# Designing a minibinder against a sugar phosphotransferase protein

The target is the N-acetylglucosamine and glucose PTS protein EIICBA from Lactobacillales, possibly a single domain of it.

Target sequence: MFGFKKKDSTVKLFAPVDGEFVKIEKVSDPVFSEKAMGDGFAVRPSCSTIVSPVSATIKSIFRTKHAIGLVTNSKIEILLHMGLDTVELNGAPFKISVHEGDQVAAGDVLGSMNIDYITEHDKDPIVITILTNMDLIQNFSTNTSGKVKAGDEVGKAVLK

Starting binder sequence: SFRDIVEELMEELGLGVSVKESRSSYIVVVRKGEKRFVFMFSKKEVEEKMEEYIEEILEAVLQ

Structure prediction before any mutation:
């Protein structure tokens, strides 16, 4: 490679919550399951604590607190989407303990999600991790199934 | 509609835009050079909050 410097070509992805691993294709909203937002994975949560699925900087915390945007040093953008249709809950089930601009390691606590509140309001509490800029990514793969704990490695993205 | 307004406005600014919809949200992705901005807005609230949502987009992309 003439003058090309080796970049970190792999970004590891981690479970953001304790629960059951779910392939993104099985998420019940087509915008996610058909990968219109990008590739990714989900976890059906068994616990309220949400951790970062990646080592990154917090890029955004959405006004309704149901989603967090993260950006890695390699410029991969991750959307952590907590629940389905939870934008309609206007932040009520979420406590976010980080701020935009904070640097986090994979597995660092980001906040909590009140699963019972979400289900009592007829919403699905599934937690979705999405790589939103797939044009930078050569390959995304997951290497787990079944039960996971927050901070378990579940997959990787290989950069172009 | 909200989609139409956002798409026309970003086009006037020369910015790339994609508007996707979940069951409950408008999901707006704006490209400005190498920067990407992602916004999610409640469909139930968009008619009441149209101006607020547009201002949020503009504030972010015009910095």
């Amino acid at each position: 490679m003439f003058g090309f410097k080796k970049k970190d070509s792999t970004v590891k992805l981690f479970a953001p919550v304790d629960g059951e691993f779910v392939k993104i294709e099985k998420v019940s909203d087509p915008v996610f399951s058909e990968k219109a937002m990008g590739d990714g994975f989900a976890v059906r949560p068994s616990c309220s604590t949400i951790v970062s699925p990646v080592s990154a900087t917090i890029k955004s915390i959405f006004r309704t607190k149901h989603a967090i945007g993260l950006v890695t040093n390699s410029k991969i953008e991750i959307l952590l989407h907590m629940g389905l249709d939870t934008v309609e809950l206007n932040g009520a089930p979420f406590k976010i303990s980080v701020h935009e601009g904070d640097q986090v390691a994979a597995g660092d606590v980001l906040g909590s999600m009140n699963i019972d509140y979400i289900t009592e309001h007829d919403k699905d509490p599934i937690v979705i991790t999405i790589l939103t800029n797939m044009d930078l990514i050569q390959n995304f793969s997951t290497n787990t199934s079944g039960k996971v704990k927050a901070g378990d490695e579940v997959g990787k993205a290989v950069l172009k | 509609s909200f989609r139409d307004i956002v798409e026309e406005l970003m086009e006037e600014l020369g910015l790339g835009v994609s508007v996707k919809e979940s069951r409950s949200s408008y999901i707006v992705v704006v490209r400005k050079g190498e920067k990407r901005f992602v916004f999610m807005f409640s469909k139930k609230e968009v008619e009441e909050k149209m101006e607020e949502y547009i201002e949020e987009i503009l504030e972010a992309v015009l910095q």

Every structure and effect described here is a computed prediction, and none has been confirmed by experiment.

## 1. R36G, E45Q and E52D

Binder R36, on strand 3, forms a salt bridge with target E77 and hydrogen bonds to T132 and, through its backbone, K59. On the binder's helix 2, E45 hydrogen bonds to target N90, while E52 has no steady partner.

Against the starting design, this mutant is predicted to bind more weakly. Q45 keeps its bond and D52 stays free, but G36 retains only the backbone bond. Losing the arginine side chain is the likeliest cost, and the start remains the working design.

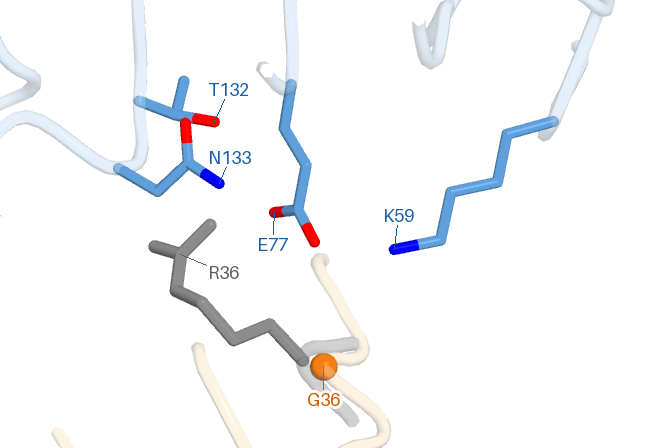
R36G near target K59, E77 and T132, with the old side chain gray, the new one orange and target residues blue. Dashes in these pictures mark polar contacts in a single prediction; some don't hold up in repeat predictions, and the text doesn't count them.

## 2. R23H, I27F and V38Y

Binder R23, in a loop, forms salt bridges with target D29 and D85. I27, on strand 2, rests against target M37, and V38, on strand 3, against target F62.

On this prediction, the changes would make binding far weaker. F27 adds target V31 and F32, and Y38 trades F62 for hydrogen bonds to E77 and T132, which binder R36 loses. H23 only leans on target D85, probably because a short, mostly neutral ring cannot bridge the acids.

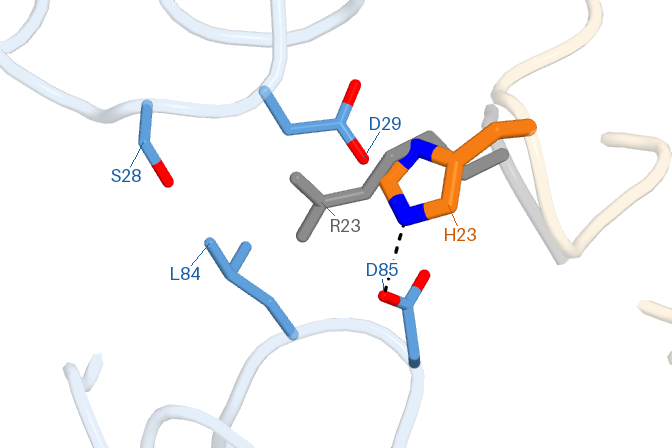
R23H beside target D29 and D85.

## 3. E21W, R23S and K44Y

Binder E21, on strand 1, grazes target V31. R23 pairs with target D29 and D85, and K44, on helix 2, with target E88.

With these changes, predicted binding appears greatly diminished, and no reliable complex emerges. Removing two positive charges that face target acids is a plausible cause.

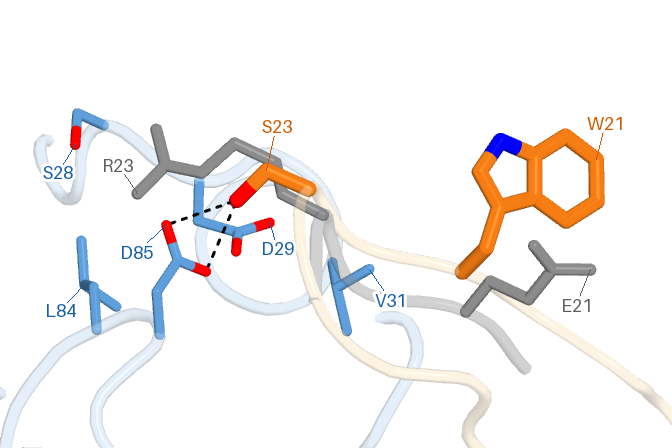
R23S and E21W near target D29, V31 and D85.

## 4. I27L

Binder I27 lies against target M37. Leucine has the same size but branches farther from the backbone.

Relative to the working design, I27L is predicted to be far weaker. L27 still meets M37, but binder M40, K44 and E45 lose contacts with target L79, E88 and N90, respectively. Isoleucine's shape may help seat the sheet, although the local contacts do not explain so large an effect.

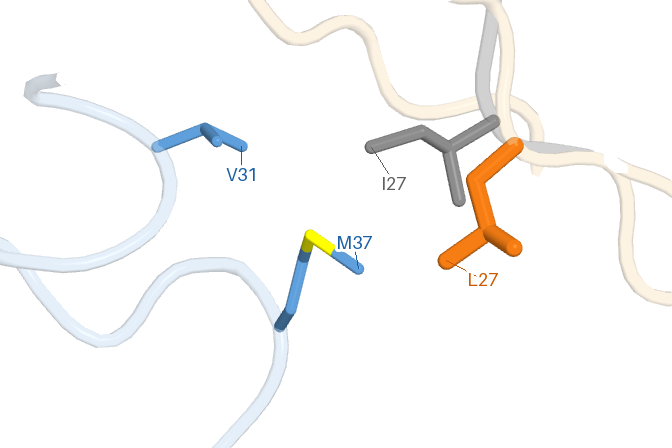
I27L beside target V31 and M37.

## 5. R23M, M40Q and Y53R

Binder R23 bridges target D29 and D85. M40, on strand 3, nestles among target F62, H66, L79 and H81, and Y53, on helix 2, brushes target R63.

The prediction is that this mutant would bind far more weakly. Q40 hydrogen bonds to both target histidines but leaves L79, M23 hardly reaches D85, and R53 sits near the like charge of R63. The new bonds apparently cannot offset these costs.

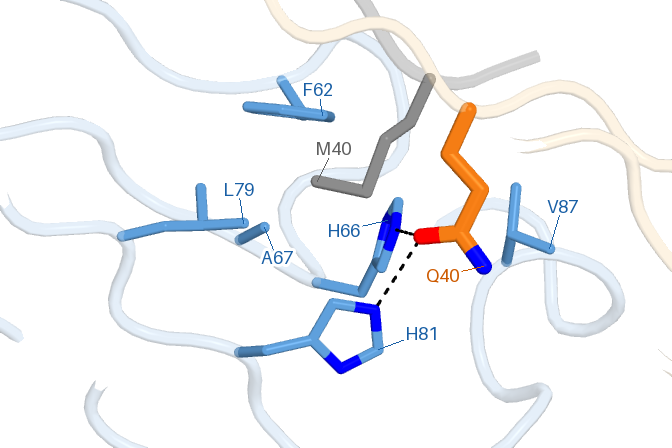
M40Q among target F62, H66, L79 and H81.

## 6. V38M, M40Y and E45L

Binder V38 and M40 share target F62, with M40 also reaching H66, L79 and H81. Binder E45 bonds to target N90.

In the presence of these changes, modelled binding appears diminished. M38 spreads onto target M37, L79 and T132, Y40 hydrogen bonds to H81, and L45 has no lasting contact. The larger side chains may crowd this patch despite touching more of it.

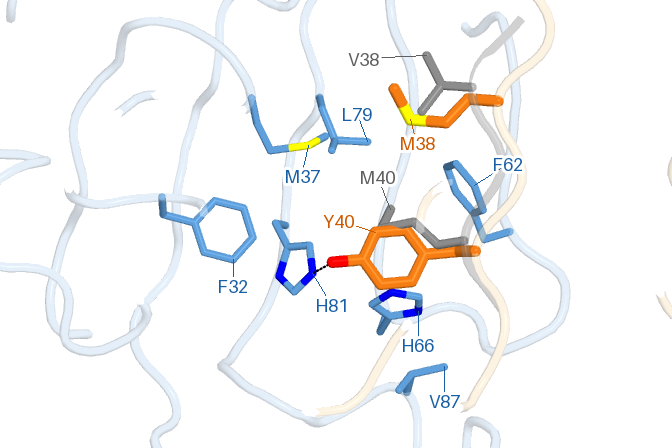
M40Y and V38M near target M37, F62, L79 and H81.

## 7. S24H, V38Y and F39I

Binder S24, in the loop, hydrogen bonds to target D85 and lies against E88. V38 rests on target F62, which F39 only skims.

This mutant is predicted to be far weaker than the working design and has no dependable docked position. Rings at 24 and 38 may be too bulky, though neither is tested alone.

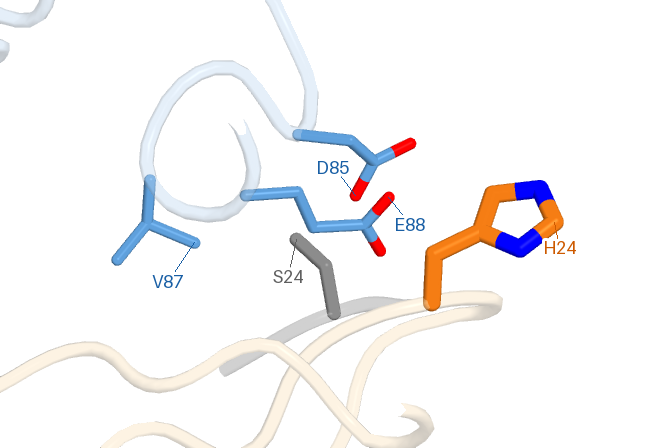
S24H near target D85, V87 and E88.

## 8. E21G, K44F and E52Q

Binder K44 forms a salt bridge with target E88, while E21 grazes target V31 and E52 has no regular partner.

On this prediction, the changes would weaken binding greatly. G21 and Q52 make only glancing contacts, and F44 loses E88. The missing charge pair is a likely cause, though glycine could also loosen strand 1.

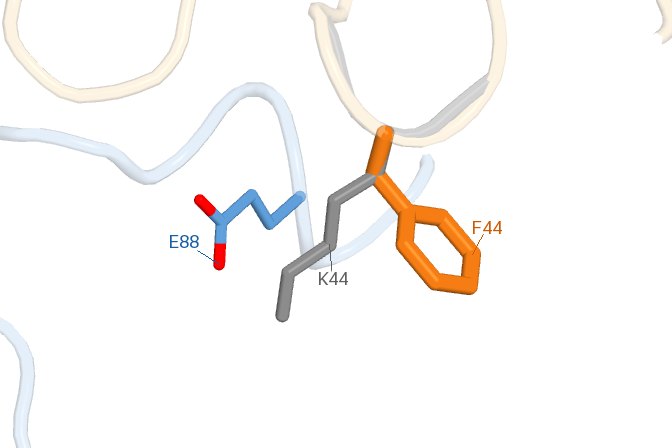
K44F beside target E88.

## 9. E21D, M40H and E45T

Binder E21 lightly touches target V31, M40 sits against target F62, L79 and two histidines, and E45 bonds to target N90.

With these changes, predicted binding appears sharply reduced, and the binder finds no convincing placement. A polar ring may suit the partly hydrophobic site at 40 poorly, but the three effects cannot be separated.

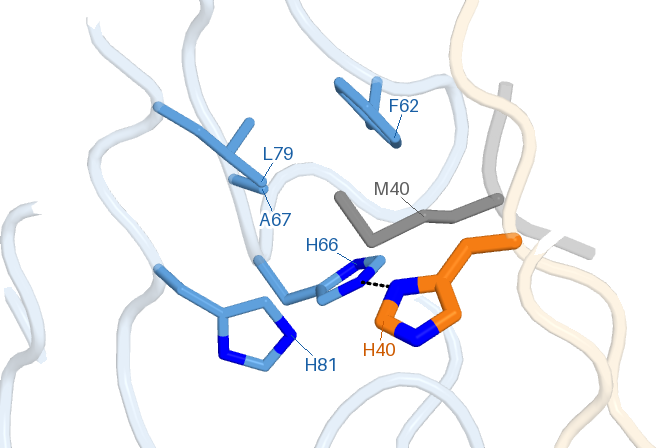
M40H among target F62, H66, L79 and H81.

## 10. S42N

Binder S42, on strand 3, rests against target V87.

Compared with the working design, S42N is predicted to be stronger. N42 keeps V87 and extends to target E88, so a slightly longer polar side chain seems to fit this edge better. The gain comes despite the loss of binder E45's bond to target N90. S42N joins the working design.

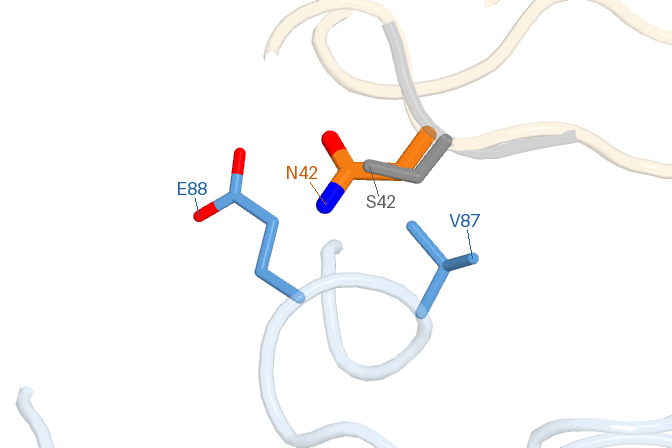
S42N beside target V87 and E88.

## 11. E21L, R23L and K44A

Binder R23 and K44 pair with target D29, D85 and E88, while E21 sits at the margin of target V31.

The prediction is that these changes would make binding far weaker, with no trustworthy complex. As in mutant 3, the target acids lose both positive partners, which probably accounts for much of the decline.

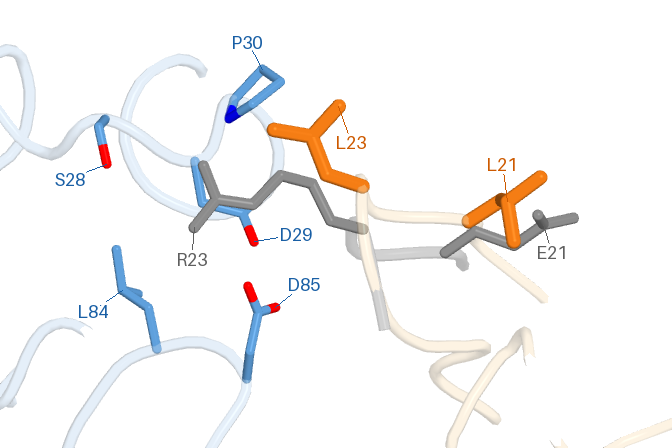
R23L and E21L near target D29, P30 and D85.

## 12. R23K, F39N and E52F

Binder R23 bridges target D29 and D85, and F39 skims target F62. In the working design, E52 now forms a salt bridge with target R63.

In their presence, modelled binding appears greatly diminished, and the docking is uncertain. Lysine keeps the charge but lacks arginine's broad hydrogen-bonding head. Losing the R63 pair, or disturbing the fold at 39, could matter as much.

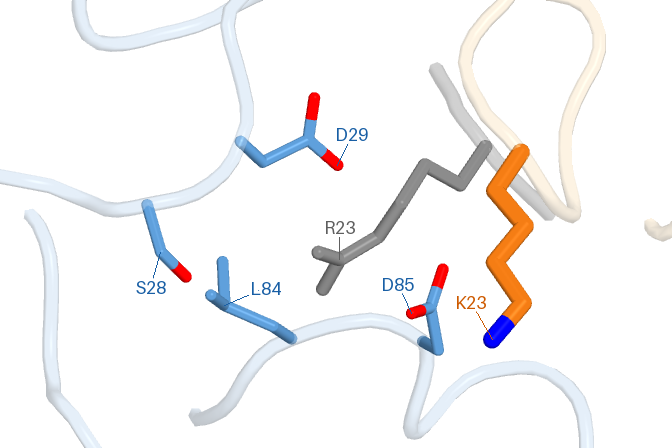
R23K beside target D29 and D85.

## 13. S24D

Binder S24 hydrogen bonds to target D85 and lies next to E88.

Against the working design, S24D is predicted to be far weaker, with no well-defined bound arrangement. Aspartate cannot donate serine's hydrogen bond, and its charge is probably repelled by both target acids.

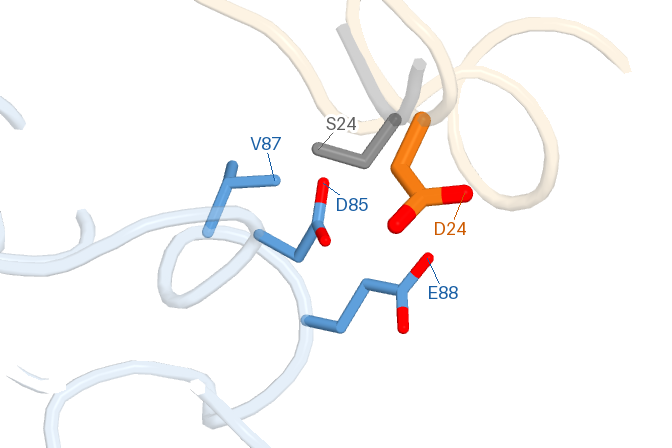
S24D, laid onto the earlier design's pose, near target D85, V87 and E88.

## 14. S25E, V29M and V38I

On binder strand 2, S25 brushes target V87 and V29 has no steady contact. Binder V38 rests on target F62.

On this prediction, the changes would make binding stronger. E25 hydrogen bonds to target H66 and H81 and lies along V87, M29 reaches M37, and I38 adds T132 while keeping F62. A carboxylate suits the histidines and isoleucine adds only modest bulk, but no single change can take the credit. All three are carried forward.

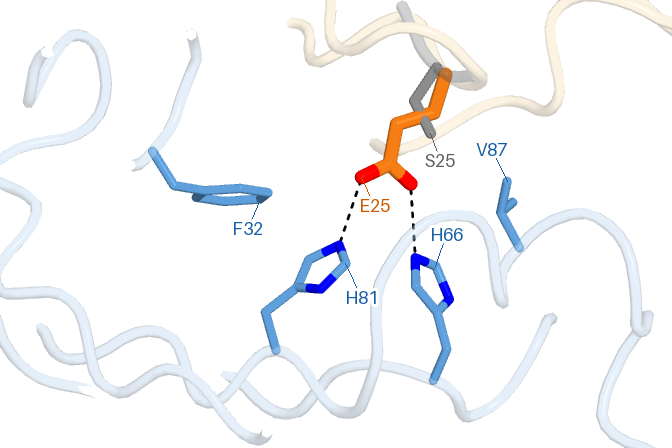
S25E near target H66, H81 and V87.

## 15. E21Q, R36H and K44Y

Binder R36 now pairs with target D135, touches E77 and N133, and keeps its backbone bond to K59. Binder K44 pairs with target E88, and E21 grazes target V31.

With these changes, predicted binding appears diminished. Q21 behaves as before, H36 hydrogen bonds to target E77, and Y44 still touches E88. Both residues lose their salt bridges, however, which suggests that contact does not substitute for charge.

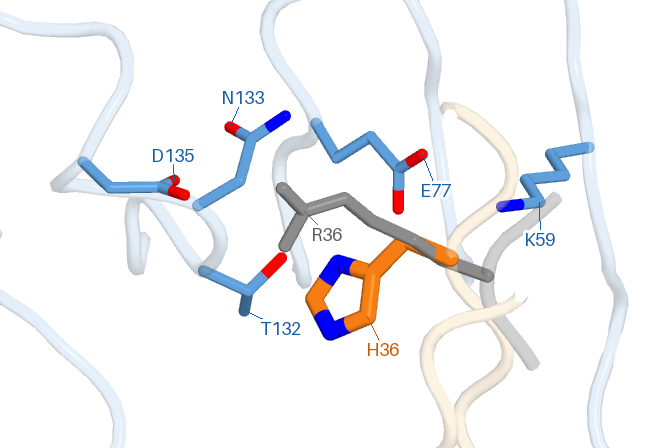
R36H near target K59, E77 and D135.

## 16. K20L, S22A and M40L

Binder K20, on strand 1, touches target M37, and S22, in the loop, touches target V31. M40 contacts target F62, H66, A67, L79 and H81.

Relative to the working design, this mutant is predicted to be stronger. L20 covers target V31, A36 and M37, A22 keeps V31, and L40 touches only F62 and H66. Elsewhere, binder S24 gains a bond to target E88, I27 reaches V31 and R31 pairs with D135, while M29 leaves M37. Leucine on the hydrophobic patch around target M37 plausibly helps, though it is not tested alone. All three changes are kept.

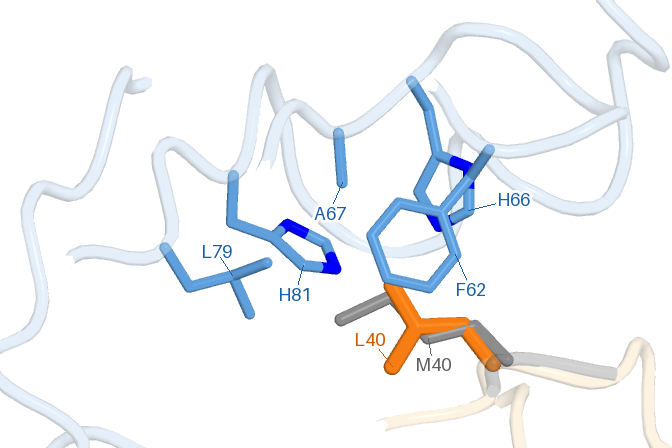
M40L among target F62, H66, L79 and H81.

## 17. R23F, I38D and F41D

Binder R23 pairs with target D85 and bonds to D29 through its backbone. On strand 3, I38 lies against target F62 and T132, and F41 grazes target V87.

The prediction is that binding would become far weaker, with no credible complex. The mutant removes a salt bridge and replaces two hydrophobic strand residues with acids, which may harm both interface and fold.

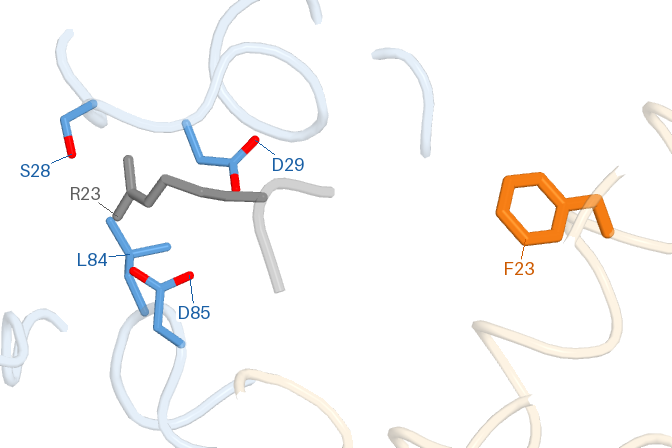
R23F, laid onto the earlier design's pose, beside target D29 and D85.

## 18. I38Q, L40Y and Y53D

Binder I38 and L40 flank target F62, touching T132 and H66, respectively. Y53 brushes target R63.

In the presence of these changes, modelled binding appears greatly diminished. Q38 hydrogen bonds to target T132 but leaves F62, Y40 adds A67 and L79, and D53 finds no steady partner. Binder I27, R31 and N42 also lose contacts. As in mutant 6, tyrosine at 40 may be too large, and the loss of hydrophobic cover at 38 probably adds to the cost.

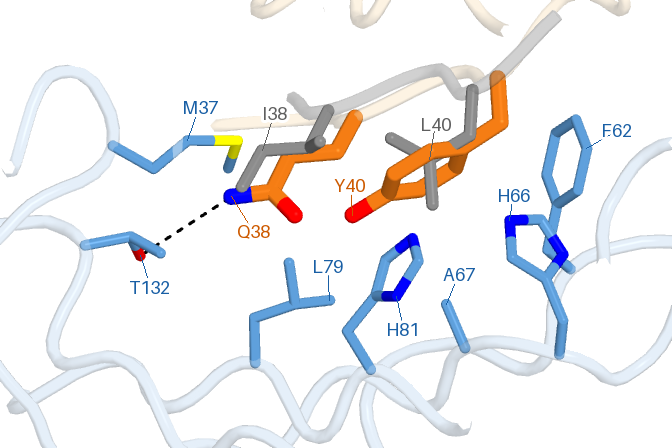
L40Y and I38Q near target F62, H66, L79 and T132.

## 19. A22D

Binder A22 rests on target V31, close to the acids D29 and D85.

Against the working design, A22D is predicted to be about equivalent. D22 touches target D29 and lies near the like charges of both acids. Binder L20, R23 and S24 each lose an interaction, while L40 gains target L79. The contacts do not explain this tolerance, and the change is not kept.

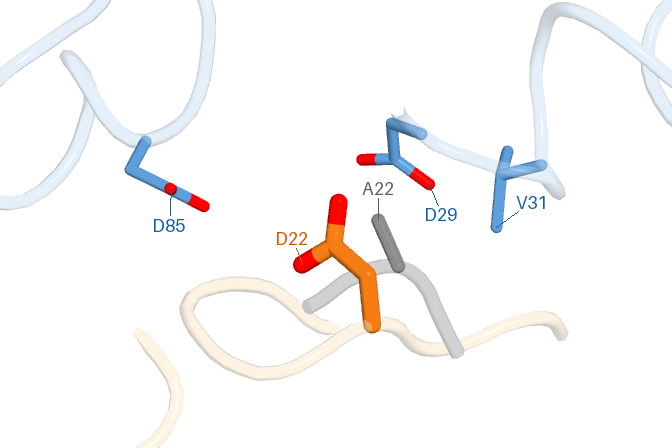
A22D near target D29, V31 and D85.

## The final design

The best design is mutant 16, which carries K20L, S22A, S25E, V29M, V38I, M40L and S42N. Its interface is modelled with confidence, and its predicted binding is far stronger than that of the start.

Final binder sequence: SFRDIVEELMEELGLGVSVLEARSEYIVMVRKGEKRFIFLFNKKEVEEKMEEYIEEILEAVLQ

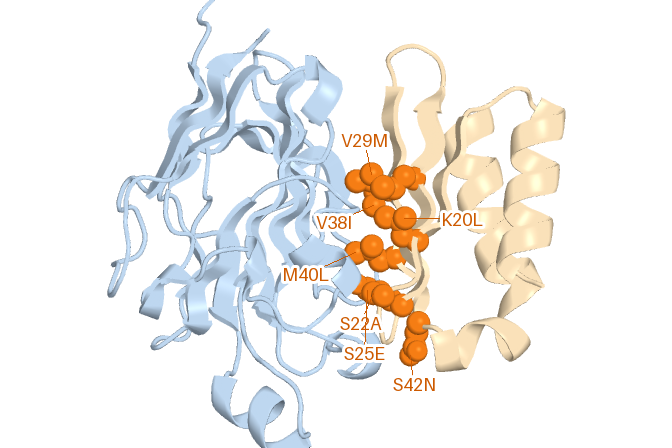
The final complex, with the target pale blue, the binder pale orange and side chains that differ from the start as orange spheres.

## What the target wants from a binder

The predictions favor positive side chains facing the target's acids: binder R23 at D29 and D85, K44 at E88, and R31 and R36 at D135. Every mutant replacing R23, R36 or K44 is predicted to bind more weakly, although each also carries other changes. Binder E56 supplies the opposite pairing, with target R63.

They also favor aliphatic side chains of moderate size. Binder L20 and I27 cover the patch around target V31 and M37, and I38 and L40 cover target F62. Shape matters here, since even I27L brings a large predicted loss.

Among polar positions, the favored residues are serine at 24 to bond with target D85, glutamate at 25 for H66 and H81, and asparagine at 42 beside V87 and E88. The predictions argue against an acid at 24, although one is tolerated at 22. They also disfavor aromatic or polar replacements at 38 and 40, even when these make additional contacts.